Scientist: The target is a protein-tyrosine-phosphatase from Bacillota, with this sequence: MKKIVFVCLGNICRSPMAEFVMKDLTNQYEIESRATSNWEHGNPIHQGTQKIFRSHGVPYDASKTSLQISDQDFRTFDLILGMDENNVADLKRMAPPGTEHKIHLFAGESVPDPWYTGDFEETYRRVLAGCQEWLDRLED

The starting minibinder is: MKEELRRIFRRKEAESPGQSVLDMMRDFAQEHPVFYPVAEAVHHAAASQGRELDPELQAEIRREFAAATEEHLEENFQ

Folding the sequences together gives this model.
Amino acid sequence: MKKIVFVCLGNICRSPMAEFVMKDLTNQYEIESRATSNWEHGNPIHQGTQKIFRSHGVPYDASKTSLQISDQDFRTFDLILGMDENNVADLKRMAPPGTEHKIHLFAGESVPDPWYTGDFEETYRRVLAGCQEWLDRLED
Amino acid sequence: MKEELRRIFRRKEAESPGQSVLDMMRDFAQEHPVFYPVAEAVHHAAASQGRELDPELQAEIRREFAAATEEHLEENFQ
Repeated sequence: MKKIVFVCLGNICRSPMAEFVMKDLTNQYEIESRATSNWEHGNPIHQGTQKIFRSHGVPYDASKTSLQISDQDFRTFDLILGMDENNVADLKRMAPPGTEHKIHLFAGESVPDPWYTGDFEETYRRVLAGCQEWLDRLED
Repeated sequence: MKEELRRIFRRKEAESPGQSVLDMMRDFAQEHPVFYPVAEAVHHAAASQGRELDPELQAEIRREFAAATEEHLEENFQ
């Protein structure tokens, strides 16, 4: 089973959104999410993202907390998706030898960080579209 | 426009001495979207250091945000 990890800076807004949206769209992959930073370590999914899950009927694990990506994660996951260009740059800098080829940008345009925009609905629309595009690529 | 935006930034700084630097930057960028790239860049650079977000780092971030804001104003406004 192919293993996929979504990664953003804090693992409380964008990457948990992608994790649970993708889990709702498919059962074919092992799907998780991580942070590049440890500033939110142990903190729950942001309330704005949780509200998105509830309002759009997306099942999620309310007990999930932020976790920084580890060297073991780089080795374990087959596909490592950065939510924006800064995430991809950080991931490439952090990647152990032999794992950089797994790192890709999630969508052609970076997913907006609702921490700054305040617009969790727009982030959700971009995340849903990106997840559907990835599913199409992976199913072919 | 540059001088008005500079005064707005300095007022925000003066009104927020007890506020987390991340919250101040977020609130300022949401009120003034022209500064989103500045706030995001400063936030990302600081988070990439791998340091705890203690009061010393927050003070460094405040100084970096002020400097980056001034540079942005000089480069993009008259």

All structures and binding effects discussed here are computed rather than measured.

What happens in the first step, arginine 26 to isoleucine in the binder's second helix?

Colleague: The edit is predicted to destabilize the complex, so the starting design remains the parent, the best design so far and the one each edit is made on. Arg26 lies against the target's Trp115 and Tyr116, and isoleucine keeps both partners. A short, branched side chain may cover aromatic rings less well than arginine's long chain and flat, charged tip.

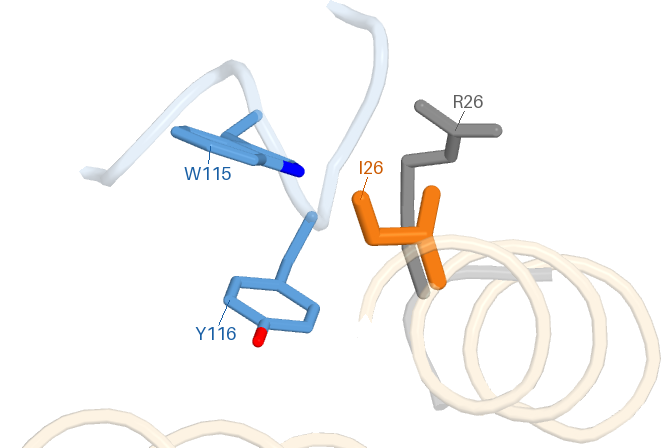
Arginine 26 to isoleucine, with the old side chain in gray, the new one in orange and the target's Trp115 and Tyr116 in blue. Dashes in these pictures mark polar contacts in a single prediction; a bond that most other predictions lack is treated as absent in the text.

Scientist: What about glutamate 40 to lysine, in the binder's third helix?

Colleague: The predicted effect is negative, and the edit is dropped. The glutamate rests against the target's Tyr116, whereas lysine leaves that ring and forms a salt bridge with the target's Asp84. The binder's Tyr36 picks up contact with Tyr116, but apparently neither gain makes up for losing the glutamate.

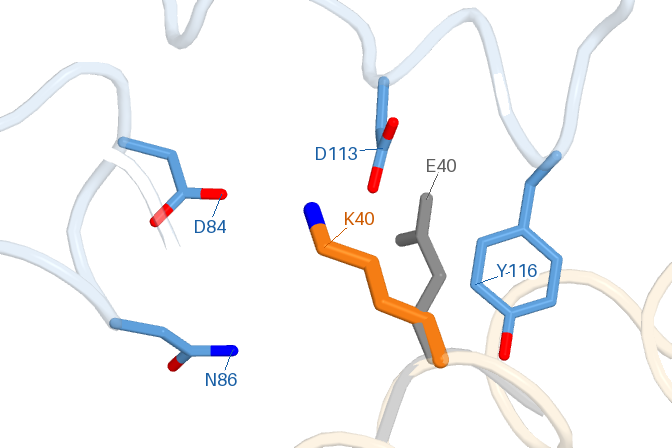
Glutamate 40 to lysine, with the target's Asp84, Asn86, Asp113 and Tyr116.

Scientist: And next door, alanine 39 to methionine?

Colleague: That variant is less likely to bind, by the model, so alanine stays. Both side chains touch the target's Tyr116. With methionine, the binder's Tyr36 also reaches Tyr116 and its His43 reaches the target's Trp115. These added contacts don't explain the decline, though the extra bulk may be awkward to fit.

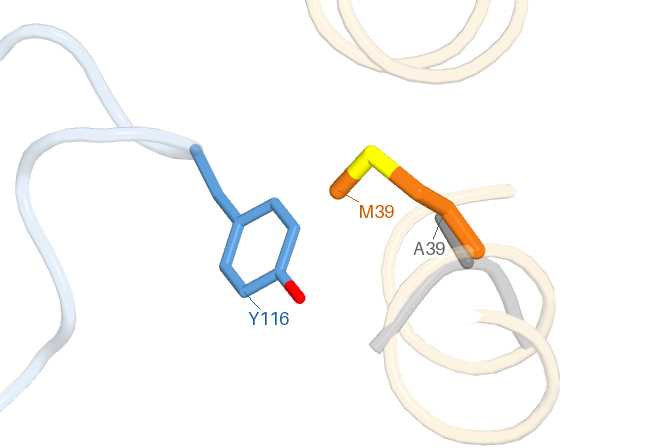
Alanine 39 to methionine, beside the target's Tyr116.

Scientist: How does tyrosine 36 to arginine fare, in the same helix?

Colleague: The modelled interface improves, and this variant becomes the parent. Tyrosine contacts the target's Thr117, while arginine lies along both Tyr116 and Thr117. The binder's Ala29 also comes against Tyr116, although its Gln30 loses a hydrogen bond to that residue's backbone. The flexible arginine plausibly lets the binder settle more snugly around the ring.

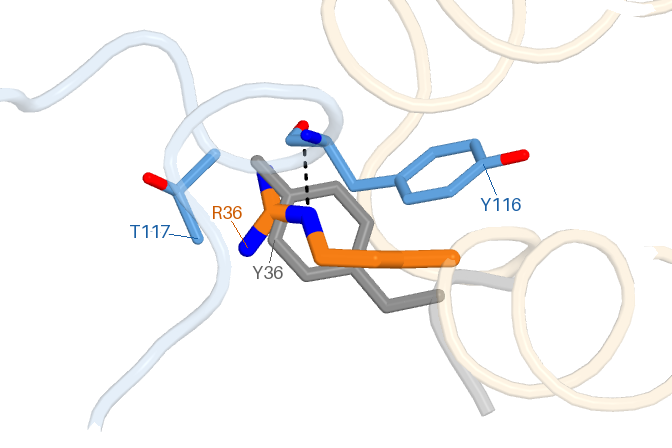
Tyrosine 36 to arginine, with the target's Tyr116 and Thr117.

Scientist: On that parent, what does arginine 26 to methionine do?

Colleague: It is predicted to impair binding severely, and Arg26 is kept. In the parent, arginine leans on the target's Trp115. The methionine variant cannot be placed reliably on the target, so there are no new contacts to interpret. A positive charge beside an aromatic ring is often favorable, and its loss could be part of the cost.

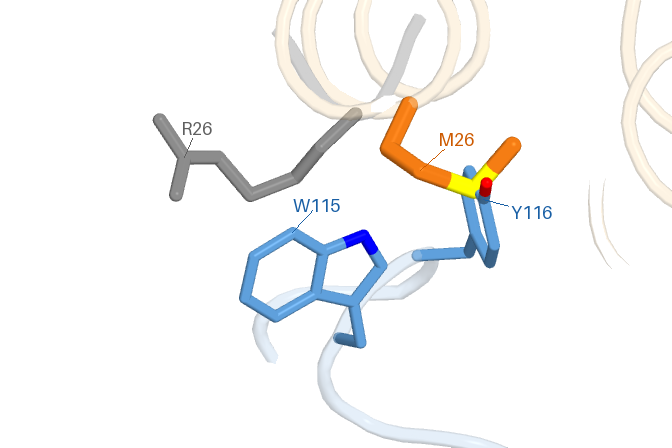
Arginine 26 to methionine, with the variant overlaid on the parent's pose near the target's Trp115 and Tyr116.

Scientist: A turn along the second helix, what comes of glutamine 30 to tyrosine?

Colleague: The modelled interface deteriorates, so the parent stands. Glutamine hydrogen-bonds to the backbone of the target's Trp115 and touches Tyr116 and Thr117. Tyrosine keeps that bond and the Tyr116 contact, but trades Thr117 for the target's Gly118. This suggests that the side chain's fit matters along with its hydrogen bond.

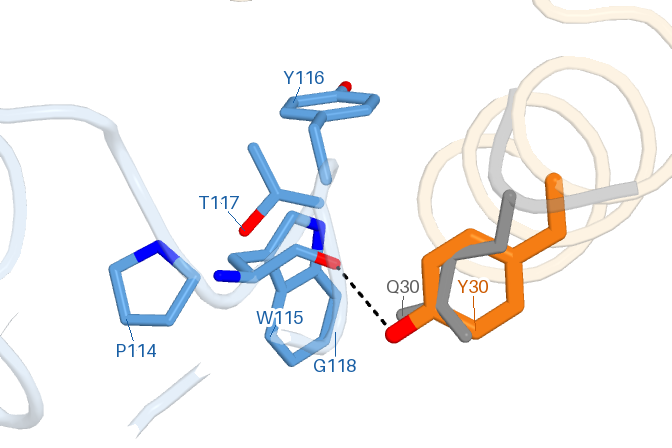
Glutamine 30 to tyrosine, alongside the target's Pro114 through Gly118.

Scientist: The next step is glutamate 71 to arginine, in the fourth helix. What is the result?

Colleague: It is predicted to stabilize the complex, and Arg71 joins Arg36 in the parent. Neither glutamate nor arginine has a lasting contact with the target here, so the contacts offer no explanation. Reversing the charge might affect the binder's own fold or its longer-range electrostatics.

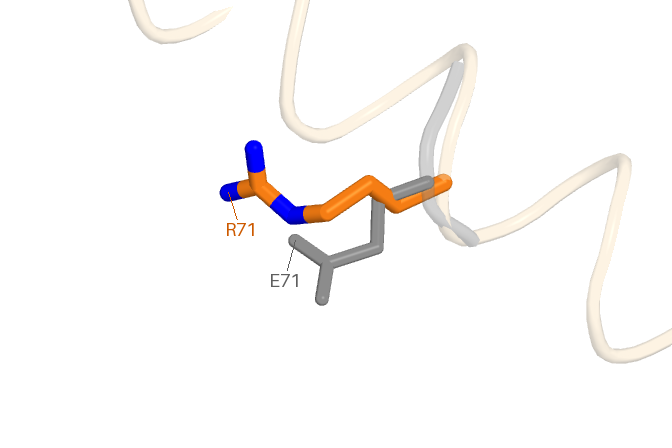
Glutamate 71 to arginine, with no target residue near enough to be drawn.

Scientist: What about alanine 47 to glycine, in the third helix?

Colleague: The predicted effect is strongly negative, and alanine is retained. Its methyl group nestles against the target's Leu9 and Trp39, whereas glycine only grazes Ser37 and Trp39. A new backbone hydrogen bond from the binder's Ser48 to the target's Arg93 does not compensate. Lost nonpolar packing is a likely cause, and glycine may also loosen the helix.

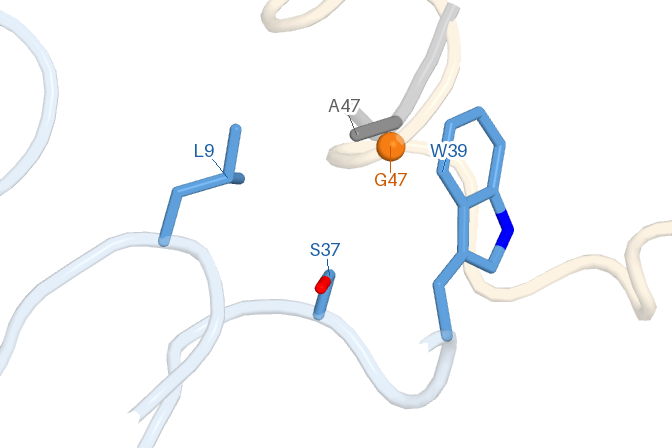
Alanine 47 to glycine, with the target's Leu9, Ser37 and Trp39.

Scientist: And alanine 47 to phenylalanine?

Colleague: By the model, this variant is far less likely to bind, and it is set aside. It has no dependable bound arrangement, so its contacts are unknown. My inference is that the space by the target's Leu9 and Trp39 suits a methyl group and cannot take a ring.

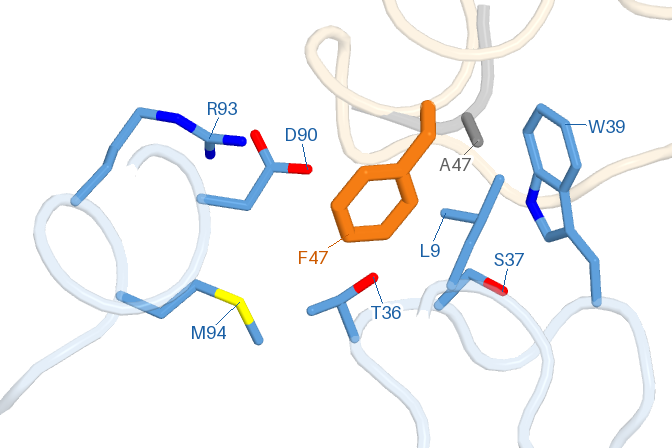
Alanine 47 to phenylalanine, among target residues including Leu9, Ser37, Trp39 and Arg93.

Scientist: Back in the second helix, how does glutamine 30 to methionine do?

Colleague: It is predicted to impair binding, so glutamine stays. The hydrogen bond to the target's Trp115 backbone and the packing against Thr117 are both lost, and methionine only brushes Trp115, Tyr116 and Gly118. Taken with the tyrosine variant, this points to a slender, polar side chain as the better match for this stretch of target backbone.

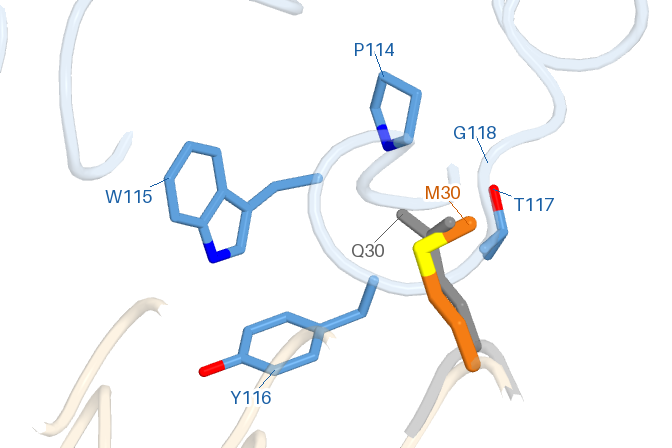
Glutamine 30 to methionine, alongside the target's Pro114 through Gly118.

Scientist: What follows from histidine 43 to leucine, in the third helix?

Colleague: The modelled interface deteriorates sharply, and the edit is not kept. Histidine touches the target's Leu9, Trp39 and Tyr116, and hydrogen-bonds to Tyr116. Leucine sits against Trp39, Trp115 and Tyr116 but gives up Leu9 and the bond. The binder's Leu22 gains contact with Trp115, while its Ala29 loses Tyr116. Nonpolar packing alone seems a poor substitute for histidine's polar ring.

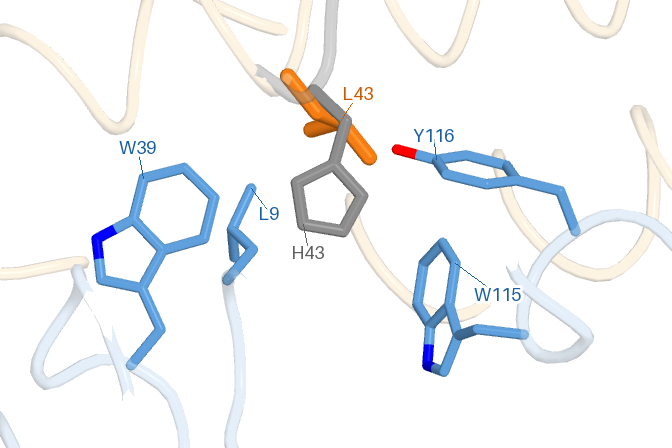
Histidine 43 to leucine, with the target's Leu9, Trp39, Trp115 and Tyr116.

Scientist: What does arginine 36 to tyrosine do, now that the binder carries Arg71?

Colleague: Restoring the tyrosine is predicted to destabilize the complex greatly, so Arg36 remains. Tyrosine here touches the target's Tyr116 and Thr117, just as arginine does, but the binder's Ala29 loses contact with Tyr116. That contact arrives with arginine and leaves with it, which suggests that position 36 influences how the neighboring helix meets the target.

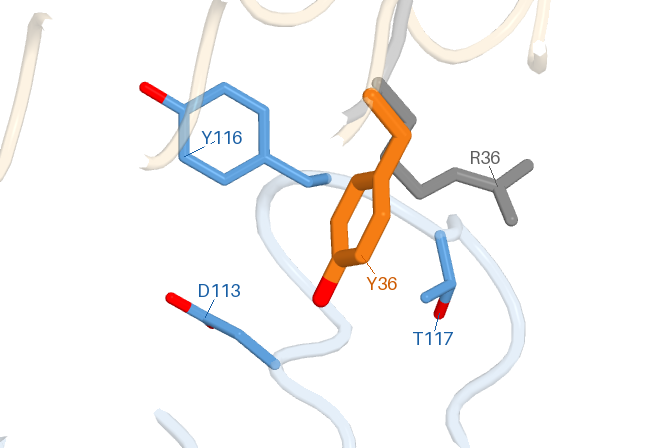
Arginine 36 to tyrosine, with the target's Asp113, Tyr116 and Thr117.

Scientist: And histidine 43 to tyrosine?

Colleague: The predicted effect is large and negative, leaving the parent unchanged. Histidine fits among the target's Leu9, Trp39 and Tyr116, but the placement of the tyrosine variant is too uncertain to read. Tyrosine can form hydrogen bonds yet is larger, while leucine is compact yet nonpolar, so the site may need both modest size and polarity.

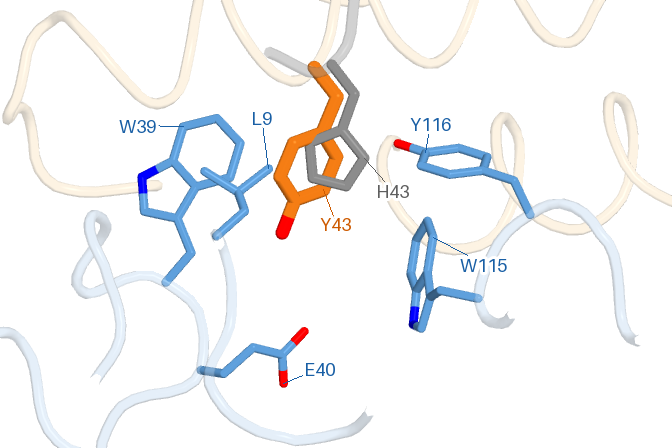
Histidine 43 to tyrosine, with the target's Leu9, Trp39, Glu40, Trp115 and Tyr116.

Scientist: What about phenylalanine 28 to leucine, in the second helix?

Colleague: This variant is more likely to bind, by the model, and Leu28 is carried forward with Arg36 and Arg71. Neither side chain is in consistent contact with the target, so the gain has no direct explanation at the interface. Leucine might sit better within the binder's own helices.

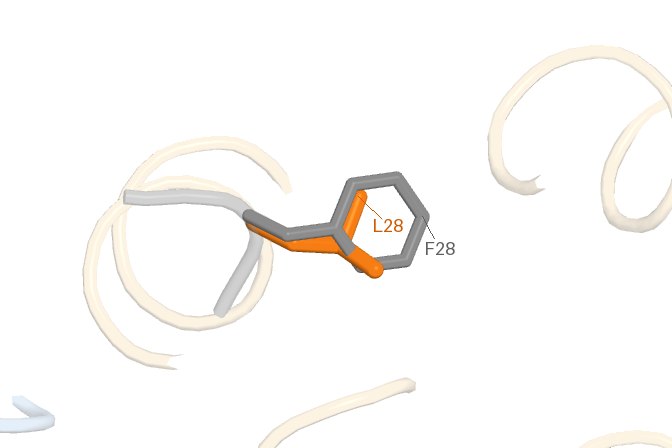
Phenylalanine 28 to leucine, with no target residue close enough to appear.

Scientist: In the same helix, how does leucine 22 to tyrosine turn out?

Colleague: It is predicted to impair binding greatly, and leucine is kept. Leucine presses against the target's Trp39, whereas tyrosine loses that contact and only skims Trp115 and Tyr116. The larger, more polar ring apparently cannot take leucine's place against the tryptophan.

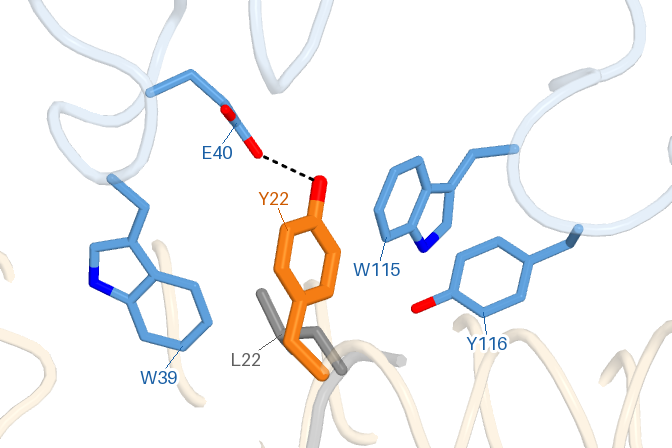
Leucine 22 to tyrosine, with the target's Trp39, Glu40, Trp115 and Tyr116.

Scientist: What happens with alanine 47 to glutamine?

Colleague: The modelled interface deteriorates badly, so alanine stays. Glutamine keeps the target's Leu9 and Trp39 as partners and adds packing and a hydrogen bond with Ser37, while the binder's Gln30 gains contact with the target's Tyr116. Those contacts don't account for the loss. Crowding or burial of a polar group could, and with glycine and phenylalanine also disfavored, the site seems closely matched to alanine.

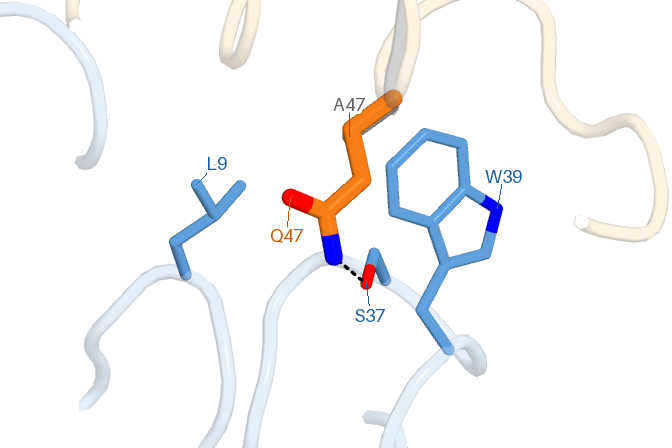
Alanine 47 to glutamine, with the target's Leu9, Ser37 and Trp39.

Scientist: And arginine 26 to valine?

Colleague: The predicted effect is negative, and the parent holds. Arginine contacts the target's Trp115, and valine touches both Trp115 and Tyr116. Isoleucine, methionine and valine all fall short of arginine, which suggests that its charge or reach supplies something these nonpolar side chains lack.

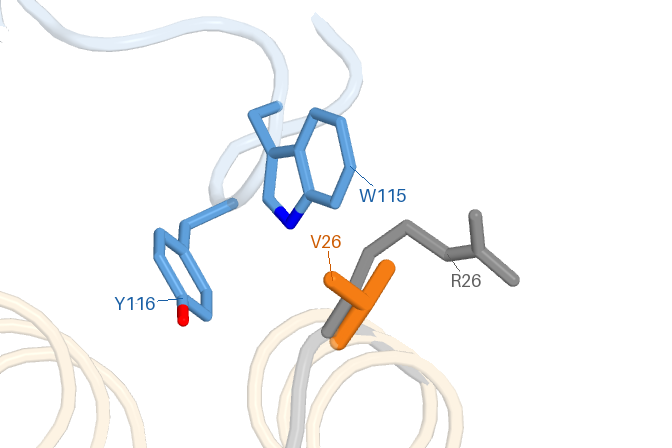
Arginine 26 to valine, beside the target's Trp115 and Tyr116.

Scientist: What does methionine 25 to lysine do, also in the second helix?

Colleague: It makes the design much less likely to bind, by the model, and is not adopted. Methionine has only a glancing contact with the target's Tyr116. Lysine lies against that residue and hydrogen-bonds to it, but the binder's Ala29 loses its own contact with the ring. Partly burying a charge may cost more than the new bond returns.

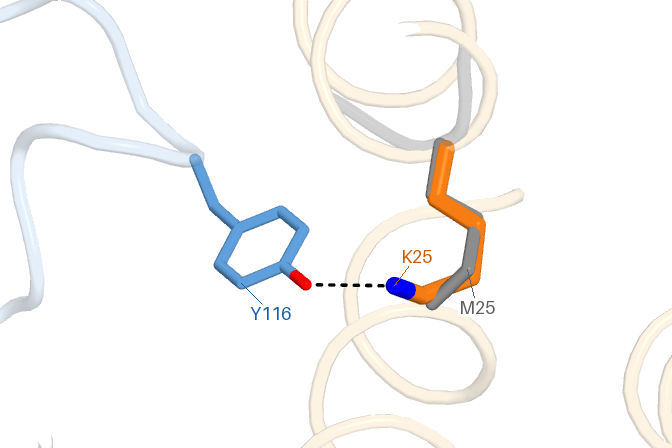
Methionine 25 to lysine, beside the target's Tyr116.

Scientist: Which design comes out best overall?

Colleague: The one combining tyrosine 36 to arginine, glutamate 71 to arginine and phenylalanine 28 to leucine. By the model, it is far more likely to bind than the starting design, and its interface is predicted with confidence. Its sequence is: MKEELRRIFRRKEAESPGQSVLDMMRDLAQEHPVFRPVAEAVHHAAASQGRELDPELQAEIRREFAAATERHLEENFQ

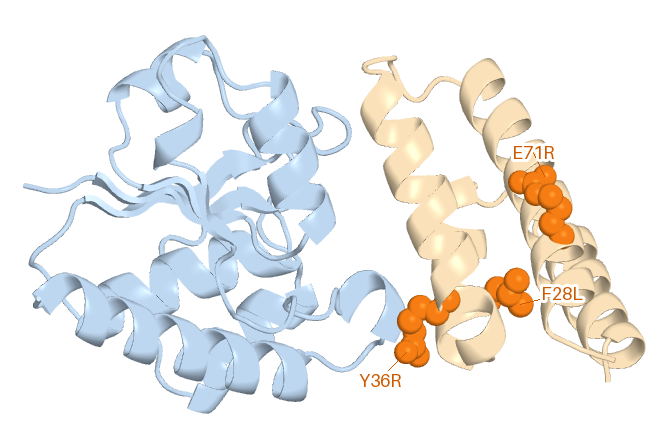
The whole final complex, with the target in pale blue, the binder in pale orange and the side chains that differ from the start as orange spheres.

Scientist: So what does this target want from a binder?

Colleague: The predictions favor a close fit around the target's Trp39 and Tyr116. Trp39 is surrounded by the binder's nonpolar Leu22, Ala46, Ala47, Leu53, Leu57 and Ile61, with a hydrogen bond from the backbone of Arg51. Tyr116 is enclosed by the binder's Ala29, Ala39, Glu40 and Arg36, and in the best design that arginine also hydrogen-bonds to its backbone. The binder's His43 bridges the two sites with a compact, polar ring.

Nearby, the predictions favor a long, positive arginine at binder position 26 against the target's Trp115, and glutamine at 30 to bond with that tryptophan's backbone. The binder's His44 hydrogen-bonds to the target's Asp90, though no step tests it. Away from the interface, Leu28 and Arg71 are preferred in the binder for reasons the contacts don't reveal.

The predictions disfavor shrinking or enlarging the binder's Ala47, replacing His43, adding bulk at 22, 30 or 39, putting nonpolar side chains at 26 or 30, returning tyrosine to 36, and placing lysine at 25 or 40. Several variants gain a hydrogen bond or salt bridge and still have poorer predicted binding, so keeping the fit around the target's aromatic rings appears to come first.